Engineer: The target is a bacterial serine acetyltransferase, the enzyme that acetylates serine on the way to cysteine. The sequence may be only one domain of it.
Target sequence: MFGYSDILWDFRLLCRHTRWRPLQKVLVWLYDVAQFFGGGWISHEAEFSGKPCLPHGVRGVFISRYARVGKNCVIFQQVTIGSNLLPDSPGLGAPVIGDDCYLGAGAKIIGRVTVGHHARIGANCVVRESVPENGIAIAGAPVVTARETPNNRFYTRHRGRWQFFDDGRWIEERDAAVLERLNGSFP
The binder is a 68-residue minibinder built from helices, and it begins as this baseline.
Starting binder sequence: MSLAEAVAELKVRYLAEHMDPDDEDDREEFRAFYRFLKSFSDFMNKFGFSSEVLRRLLEELEEMRGIR

A model of the two together, with the target as the first chain:
């Protein structure tokens, strides 16, 4: 099916190429509303050298007005290409992404970094330094620990009593130690 | 007439009155609008929402473009 992201791209171009300011403001507002429905936001002001491939649409994608993105990039869901606007930060600025880059789901590319041509950014990778041409940046291995008896129940308060969800039902919590901790933190 | 249709009509009138076919910036603005309106119309039709206003506006744009 002709995708929602394809229409949003054409809409973005319309916004950028409409030079009469009052009409442009209306179109940008409509464009931003449409993107909000799609669950993401790509600024009409961000510089793209060509149409990106969005395999899962705009969902969770956020791209700053100050970003620059090269040709033929693949941008998966939940990728952030964001500005650092902290004046006293060494990272003050916005990312520059080269041509033919592959940005894995959930990658965060923020501030004054350059991602070189043909780079590959792994899923959920937080890019903290510039990545060279042909470079591969991946997230580190998880830290795995264990807890002897974890309590993973989800608690909520209903009519003044704490209850947790178990096997499709809400069960009132009756353990005094658990109640003491919950009531201590959420009076 | 919906707000989107009203905005589209305003844009068509602006282009008809102000576009210089020899100016590259004007040609690019025309192309961007036509491309968007066509894409939007096709998308709406796939979901069963046809619009006579959009169809008419596309025909007007195609007449302006068909000389080029």
């Amino acid at each position: 099916m002709f995708g929602y992201s394809d229409i949003l791209w054409d809409f973005r171009l319309l916004c950028r190429h409409t030079r009469w300011r009052p009409l442009q403001k209306v179109l940008v507002w409509l464009y931003d509303v449409a993107q909000f429905f799609g669950g993401g936001w790509i600024s009409h002001e961000a510089e793209f050298s060509g149409k990106p491939c969005l395999p899962h649409g705009v969902r969770g994608v956020f791209i700053s007005r100050y970003a620059r993105v090269g040709k033929n990039c693949v941008i998966f869901q939940q990728v952030t290409i964001g500005s650092n606007l902290l004046p006293d930060s060494p990272g003050l600025g916005a990312p520059v992404i080269g041509d033919d880059c592959y940005l894995g789901a959930g990658a965060k590319i923020i501030g004054r970094v350059t991602v070189g041509h043909h780079a590959r950014i792994g899923a959920n990778c937080v890019v903290r330094e510039s990545v060279p041409e042909n470079g591969i940046a991946i997230a580190g291995a998880p830290v795995v620990t264990a807890r002897e008896t974890p309590n993973n129940r989800f608690y909520t308060r209903h009519r003044g009593r704490w209850q947790f969800f178990d096997d499709g039902r809400w069960i009132e919590e009756r353990d005094a130690a658990v109640l003491e901790r919950l009531n201590g933190s959420f009076p | 007439m919906s707000l989107a249709e009203a905005v589209a009509e305003l844009k068509v009138r602006y282009l008809a009155e102000h576009m210089d076919p020899d100016d590259e910036d004007d040609r690019e603005e025309f192309r961007a609008f036509y491309r968007f309106l066509k894409s939007f119309s096709d998308f709406m039709n796939k979901f069963g929402f046809s619009s006579e206003v959009l169809r008419r506006l596309l025909e007007e744009l195609e007449e302006m473009r068909g000389i080029r």
Which part of the target matters here?

Analyst: The surface near the target's N-terminus. Two helical stretches supply most of it: D6, I7, D10, F11, L13, L14 and H17 from one, and L23, V26, L27, W29 and L30 from the other. The loop residues T18, R19 and W20 lie between them, and K51 sits on another loop. So the site is largely greasy, with acids at D6 and D10 and positive charge at R19 and K51. Every structure and every outcome we discuss is computed by a prediction model; no assay has measured any of it.

Engineer: I'm thinking about V7L with E28Q for the binder, one mutation on helix 1 and one on helix 2. Worth it?

Analyst: Not for binding; no change is predicted. The baseline has no dependable pose, so its old contacts can't be read. In the new design, L7 rests against the target's V26 and Q28 against its H17. V7L swaps one greasy side chain for a slightly larger one, which may be too mild a change to matter. The starting design remains the baseline.

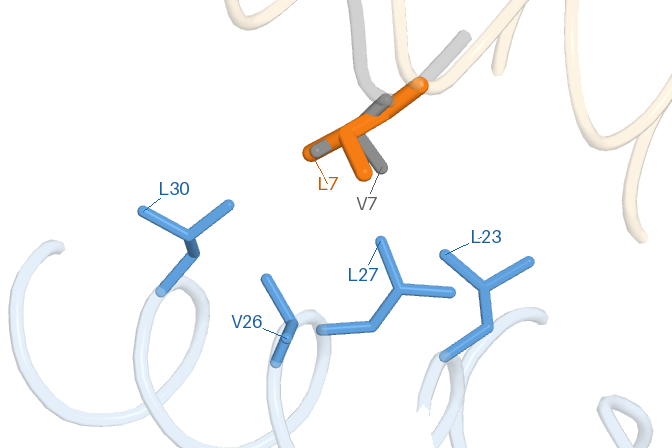
Close-up of V7L, with the old side chain in gray, the new one in orange and the target's L23, V26, L27 and L30 in blue. Each close-up shows one of several predicted models, with close polar atoms joined by dashes; the discussion ignores those that don't recur across predictions.

Engineer: Can D25Q plus E29H, both on helix 2, be regarded as beneficial for engagement of the target?

Analyst: No, the pair is predicted to be detrimental. Neither the baseline nor this design gives a pose firm enough to name contacts, so the structures don't explain the drop. Both mutations remove an acid, and lost negative charge may be part of the cost, but the two can't be separated. The baseline stays.

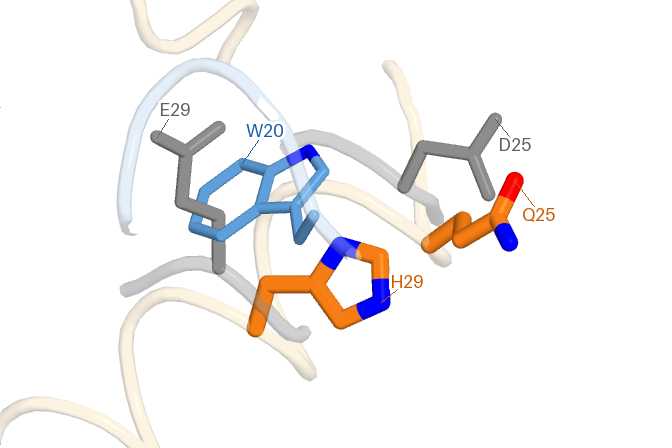
Close-up of E29H and D25Q, with the target's W20 drawn.

Engineer: Sort R35H, in the middle of helix 2, into one of three bins: stronger binder, weaker binder, or no change.

Analyst: Weaker binder, by prediction. The contacts are again unreadable before and after. Histidine is shorter than arginine and mostly uncharged, so the binder probably gives up positive charge that could suit a surface carrying D6 and D10. That is an inference, not something the model shows. The baseline is unchanged.

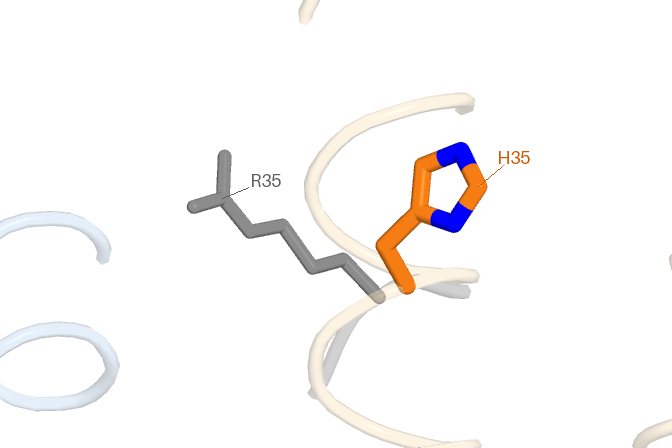
Close-up of R35H, where no target residue is close enough to be drawn.

Engineer: If it isn't too much trouble, could you let me know whether F43K, further along helix 2, is likely to hurt the interaction with the target?

Analyst: Yes, it likely hurts it, according to the model. No reliable contacts exist for either side chain. The mutation trades a large aromatic ring for a flexible, charged chain, and a greasy surface may well favor the ring. We keep the starting design.

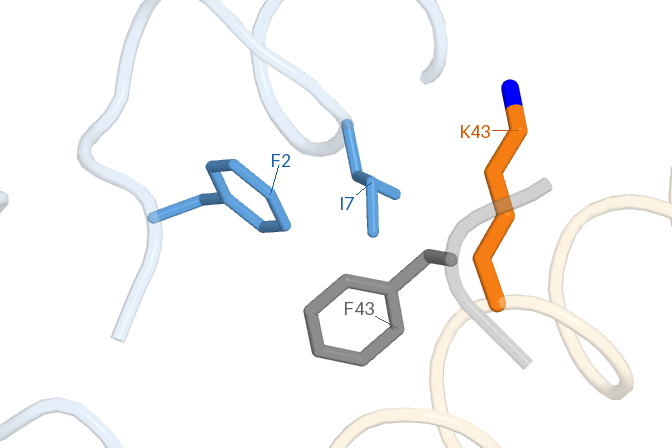
Close-up of F43K, with the target's F2 and I7 drawn.

Engineer: Does E28Q combined with F33E favor binding or disfavor it? Both are on helix 2.

Analyst: It disfavors binding, the model predicts. Q28 has already appeared beside V7L without a predicted loss, so F33E looks the likelier culprit: it puts a charge where an aromatic ring was. No variant tests F33E alone, though, and the uncertain poses can't settle it. The baseline still stands.

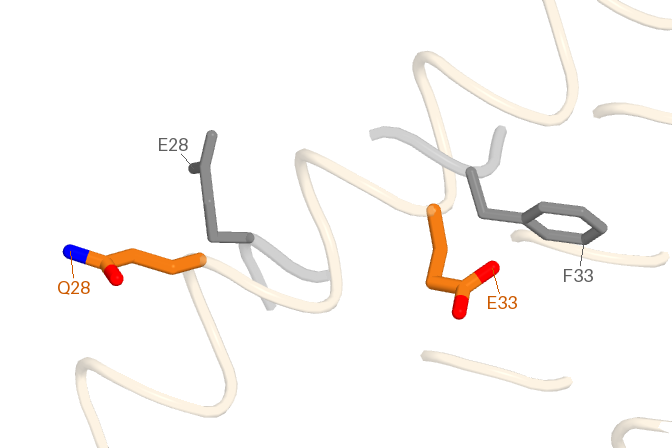
Close-up of F33E and E28Q, where no target residue is close enough to be drawn.

Engineer: Thinking about D26P for the binder, near the start of helix 2. Worth it?

Analyst: Probably not; binding is predicted to fall. Proline fits poorly inside a helix, and the mutation also removes an acid. Either could contribute, and with no trustworthy pose on either side the contacts can't say which. D26 stays in the baseline.

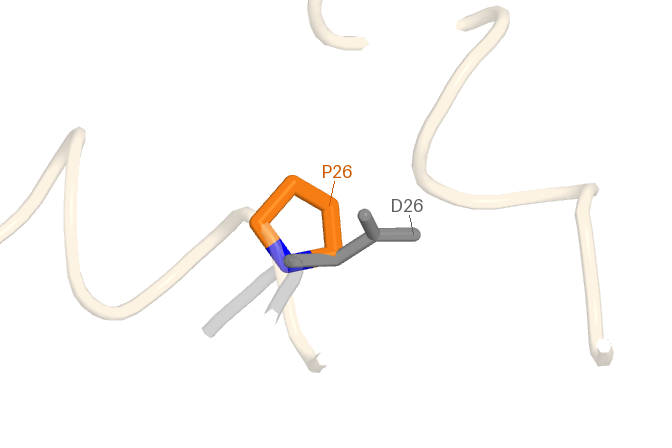
Close-up of D26P, where no target residue is close enough to be drawn.

Engineer: Can L10Y on helix 1, together with F47I on helix 2, be regarded as beneficial for engagement of the target?

Analyst: No, the model rates the pair as detrimental. One position gains a bulky ring with a polar hydroxyl, and the other loses a ring. Either change might upset the fit, but they arrive together and the poses are too uncertain to assign blame. Neither is carried forward.

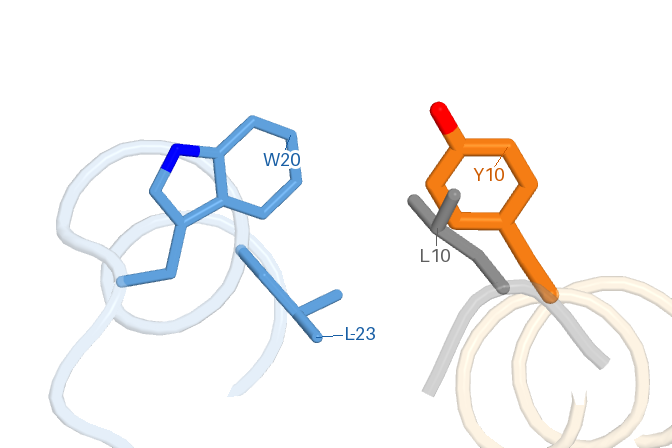
Close-up of L10Y, with the target's W20 and L23 drawn.

Engineer: Sort L10I plus K11L, neighbors on helix 1, into one of three bins: stronger binder, weaker binder, or no change.

Analyst: No change, by prediction. L10I keeps a greasy side chain of the same size, which may be why it is tolerated. K11L gives up a positive charge, with no visible cost in this pairing. The model still offers no firm contacts for either residue, and the baseline stays as it was.

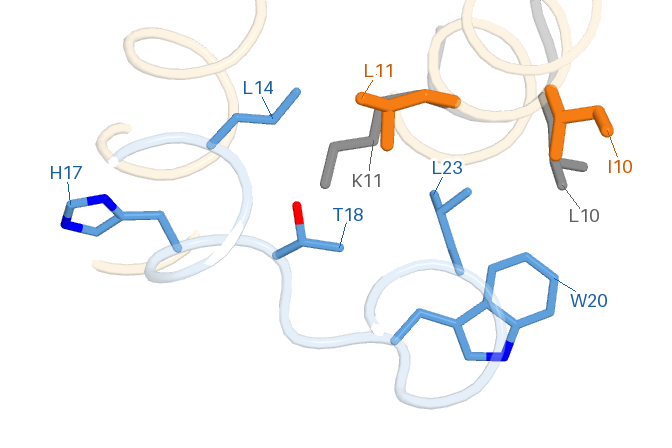
Close-up of K11L and L10I, with the target's L14, H17, T18, W20 and L23 drawn.

Engineer: Could you let me know whether D26L with E28R, both on helix 2, is likely to hurt the interaction with the target?

Analyst: Yes, it likely hurts it, the model suggests. Two acids disappear, and one becomes a positive charge. With R19 on the target's side, that shift may be unfavorable, and the result at D26 agrees with D26P. The contacts themselves remain unresolved, so this is only an inference. The baseline doesn't move.

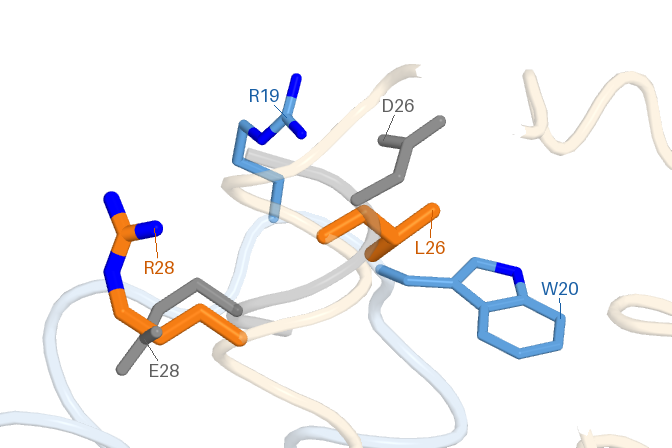
Close-up of D26L and E28R, with the target's R19 and W20 drawn.

Engineer: Does S39R, toward the later part of helix 2, favor binding or disfavor it?

Analyst: It favors binding, by prediction, and this design becomes the new baseline. Contacts for S39 couldn't be read, but R39 now has a clear role: it lies against the target's F2 and D10 and forms a salt bridge with D10. The likely reason is opposite charge meeting at an acidic spot. One drawback is that R39 also sits near K51, which carries the same charge.

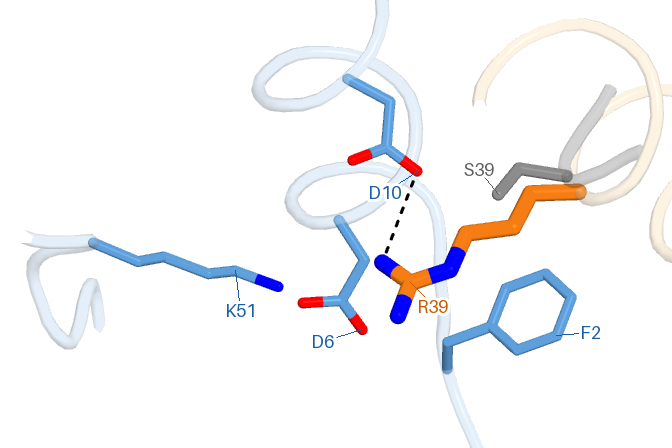
Close-up of S39R, with the target's F2, D6, D10 and K51 drawn.

Engineer: On that new baseline, I'm thinking about L3F with A8L, both on helix 1. Worth it?

Analyst: Yes; a large gain in binding is predicted, and the pair moves into the baseline. L3 only grazed the target's W29, whereas F3 sits firmly against V26 and L30. L8, like A8 before it, has no lasting contact with the target. The unchanged V7 also gains a contact with L30. A larger greasy surface at position 3 is a plausible reason, though this design alone can't divide the credit.

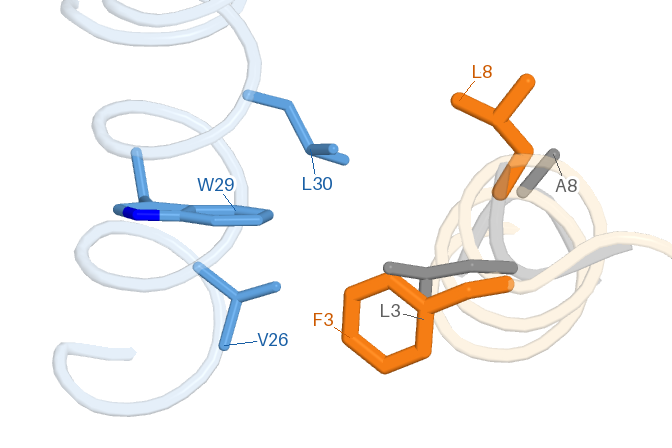
Close-up of L3F and A8L, with the target's V26, W29 and L30 drawn.

Engineer: Then can F3R, at that same position, be regarded as beneficial for engagement of the target?

Analyst: No, it is predicted to be strongly detrimental. F3 loses its packing against V26 and L30, and R3 finds no steady partner. A charged side chain probably suits this greasy patch badly. Because only position 3 changes, this isolates the value of F3 over arginine. F3 stays in the baseline.

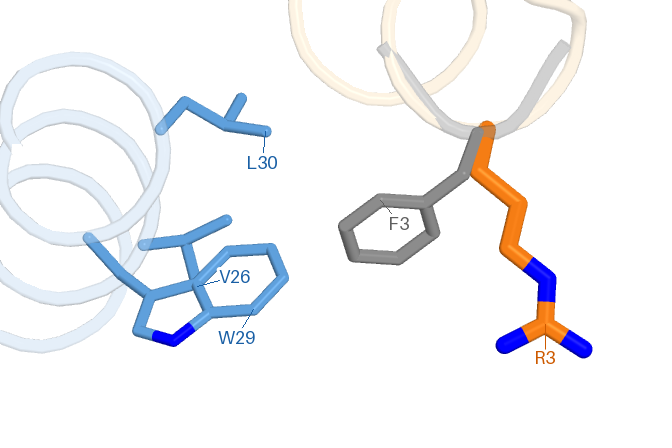
Close-up of F3R, with the target's V26, W29 and L30 drawn.

Engineer: Sort K11H on helix 1, plus E60G on helix 3, into one of three bins: stronger binder, weaker binder, or no change.

Analyst: No change, the model predicts. K11 packs against the target's L14 and L23 and hydrogen-bonds to T18. H11 gives up that bond but still touches all three, which may explain the even result. Position 60 has no steady target contact either way. Around R19, E29 swaps its salt bridge for a hydrogen bond to the backbone, while D23 gains a salt bridge and D25 a packing contact. The baseline keeps K11 and E60.

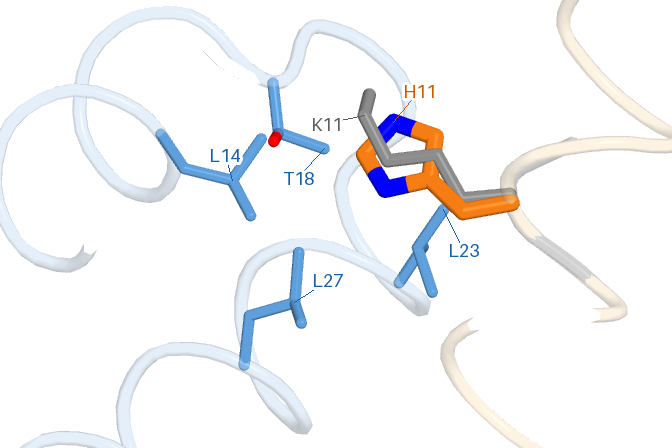
Close-up of K11H, with the target's L14, T18, L23 and L27 drawn.

Engineer: Is D25A with M44K, both on helix 2, likely to hurt the interaction with the target?

Analyst: No, it should actually help, according to the prediction, and the design becomes the baseline. The contacts don't show why. A25 only brushes R19, just as D25 did, and position 44 has no steady contact with the target before or after. The gain belongs to the pair, with its cause left open.

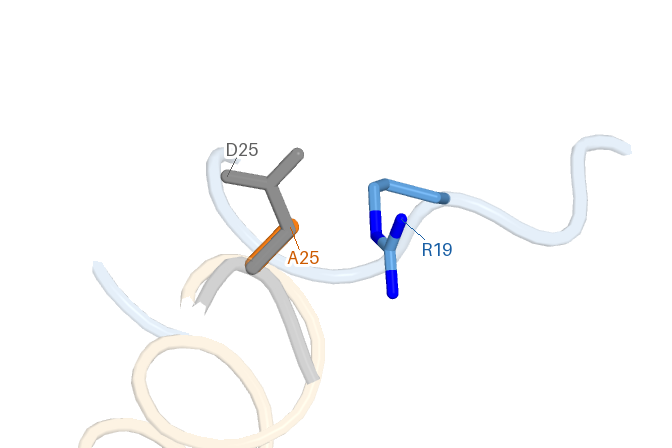
Close-up of D25A, with the target's R19 drawn.

Engineer: Does F36L, midway along helix 2, favor binding or disfavor it?

Analyst: It disfavors binding, and the predicted loss is large. In the baseline, F36 packs against the target's D10, F11 and L14. With L36, the model no longer settles on a dependable pose. Leucine is still greasy but lacks the broad aromatic ring, so the ring itself probably matters here. F36 is kept.

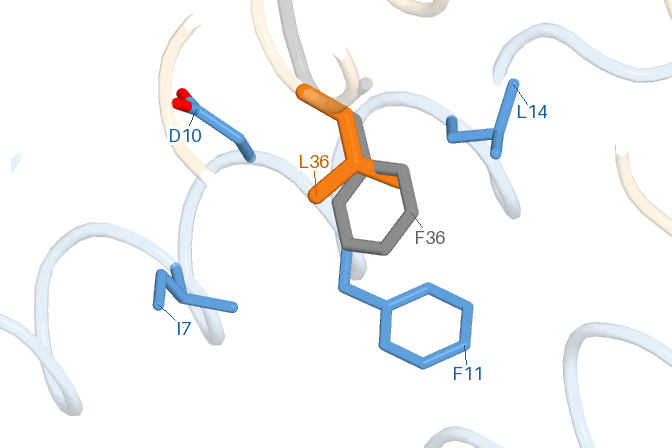
Close-up of F36L, with the target's I7, D10, F11 and L14 drawn.

Engineer: Thinking about F36I for the binder instead. Worth it?

Analyst: Probably not; binding is predicted to fall sharply. The same packing against D10, F11 and L14 is at stake, and again no trustworthy pose replaces it. Isoleucine, like leucine, is greasy but has no ring, which supports the same inference. The baseline holds.

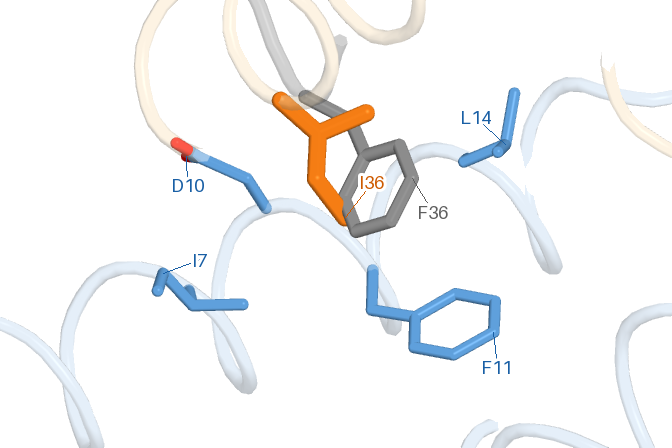
Close-up of F36I, with the target's I7, D10, F11 and L14 drawn.

Engineer: Can E29Q plus A32L, one turn apart on helix 2, be regarded as beneficial for engagement of the target?

Analyst: No, the pair is predicted to be strongly detrimental. E29 touches H17 and T18 and forms a salt bridge with R19; Q29 keeps only H17. L32 adds L13 to the H17 contact that A32 already had. Elsewhere, D23 pairs with R19 and R35 with D10, but K11 loses L14 and R39 loses D6 and I7. Losing the charge at position 29 may hurt, and the larger L32 may shift the fit; the two aren't separated. Neither is kept.

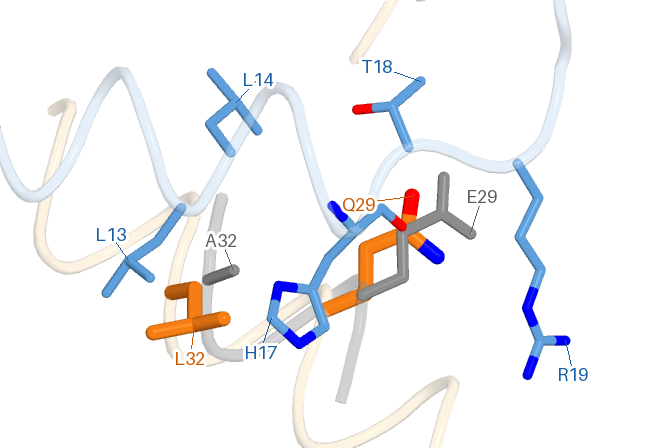
Close-up of E29Q and A32L, with the target's L13, L14, H17, T18 and R19 drawn.

Engineer: Which design is the overall best, then?

Analyst: The one carrying S39R, L3F, A8L, D25A and M44K. It is predicted to bind far better than the start, with a confident interface, though whether it really binds is unknown.
Final binder sequence: MSFAEAVLELKVRYLAEHMDPDDEADREEFRAFYRFLKRFSDFKNKFGFSSEVLRRLLEELEEMRGIR

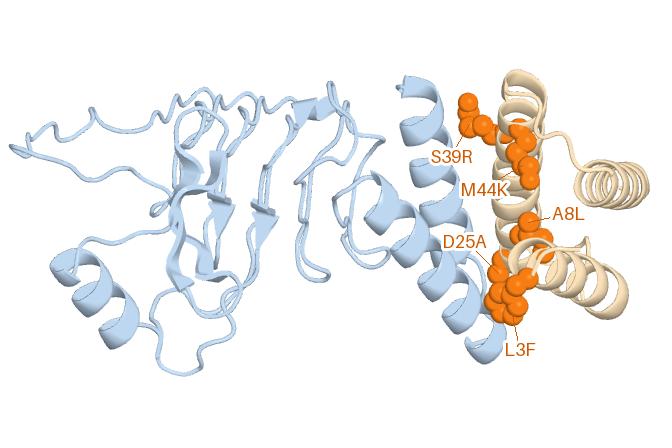
The whole final complex, with the target in pale blue, the binder in pale orange and the side chains that differ from the start as orange spheres.

Engineer: What does this target want from a binder?

Analyst: The predictions favor a greasy helix 1 and a helix 2 that combines aromatic rings with well-placed charge. On helix 1, position 3 wants a large aromatic side chain against V26 and L30, and arginine should be avoided there. V7 supports it on V26, L27 and L30, and leucine looks tolerable. L10 packs on W20, as does Y14. K11 reaches L14, L23 and T18, but leucine and histidine each passed without a predicted loss, alongside a second mutation.

On helix 2, F36 is the clearest requirement: it covers D10, F11 and L14, and neither leucine nor isoleucine replaces it. F33, on L14, and F43, on I7, also look best left aromatic, though F33E was only tried with E28Q. Position 39 favors arginine, which pairs with D6 and D10 despite nearby K51. R35 also packs on D10, and histidine is predicted to be worse there.

Facing R19, keep the acids D26 and E29, which both form salt bridges with it. Proline at 26 is disfavored, as is leucine, at least beside E28R. Both changes at E29 came with a partner, so that lesson is less certain. A32 packs on H17, and enlarging it is a risk rather than a proven fault. The benefits of A8L, D25A and M44K remain unexplained by contacts, so they are poor grounds for a general rule.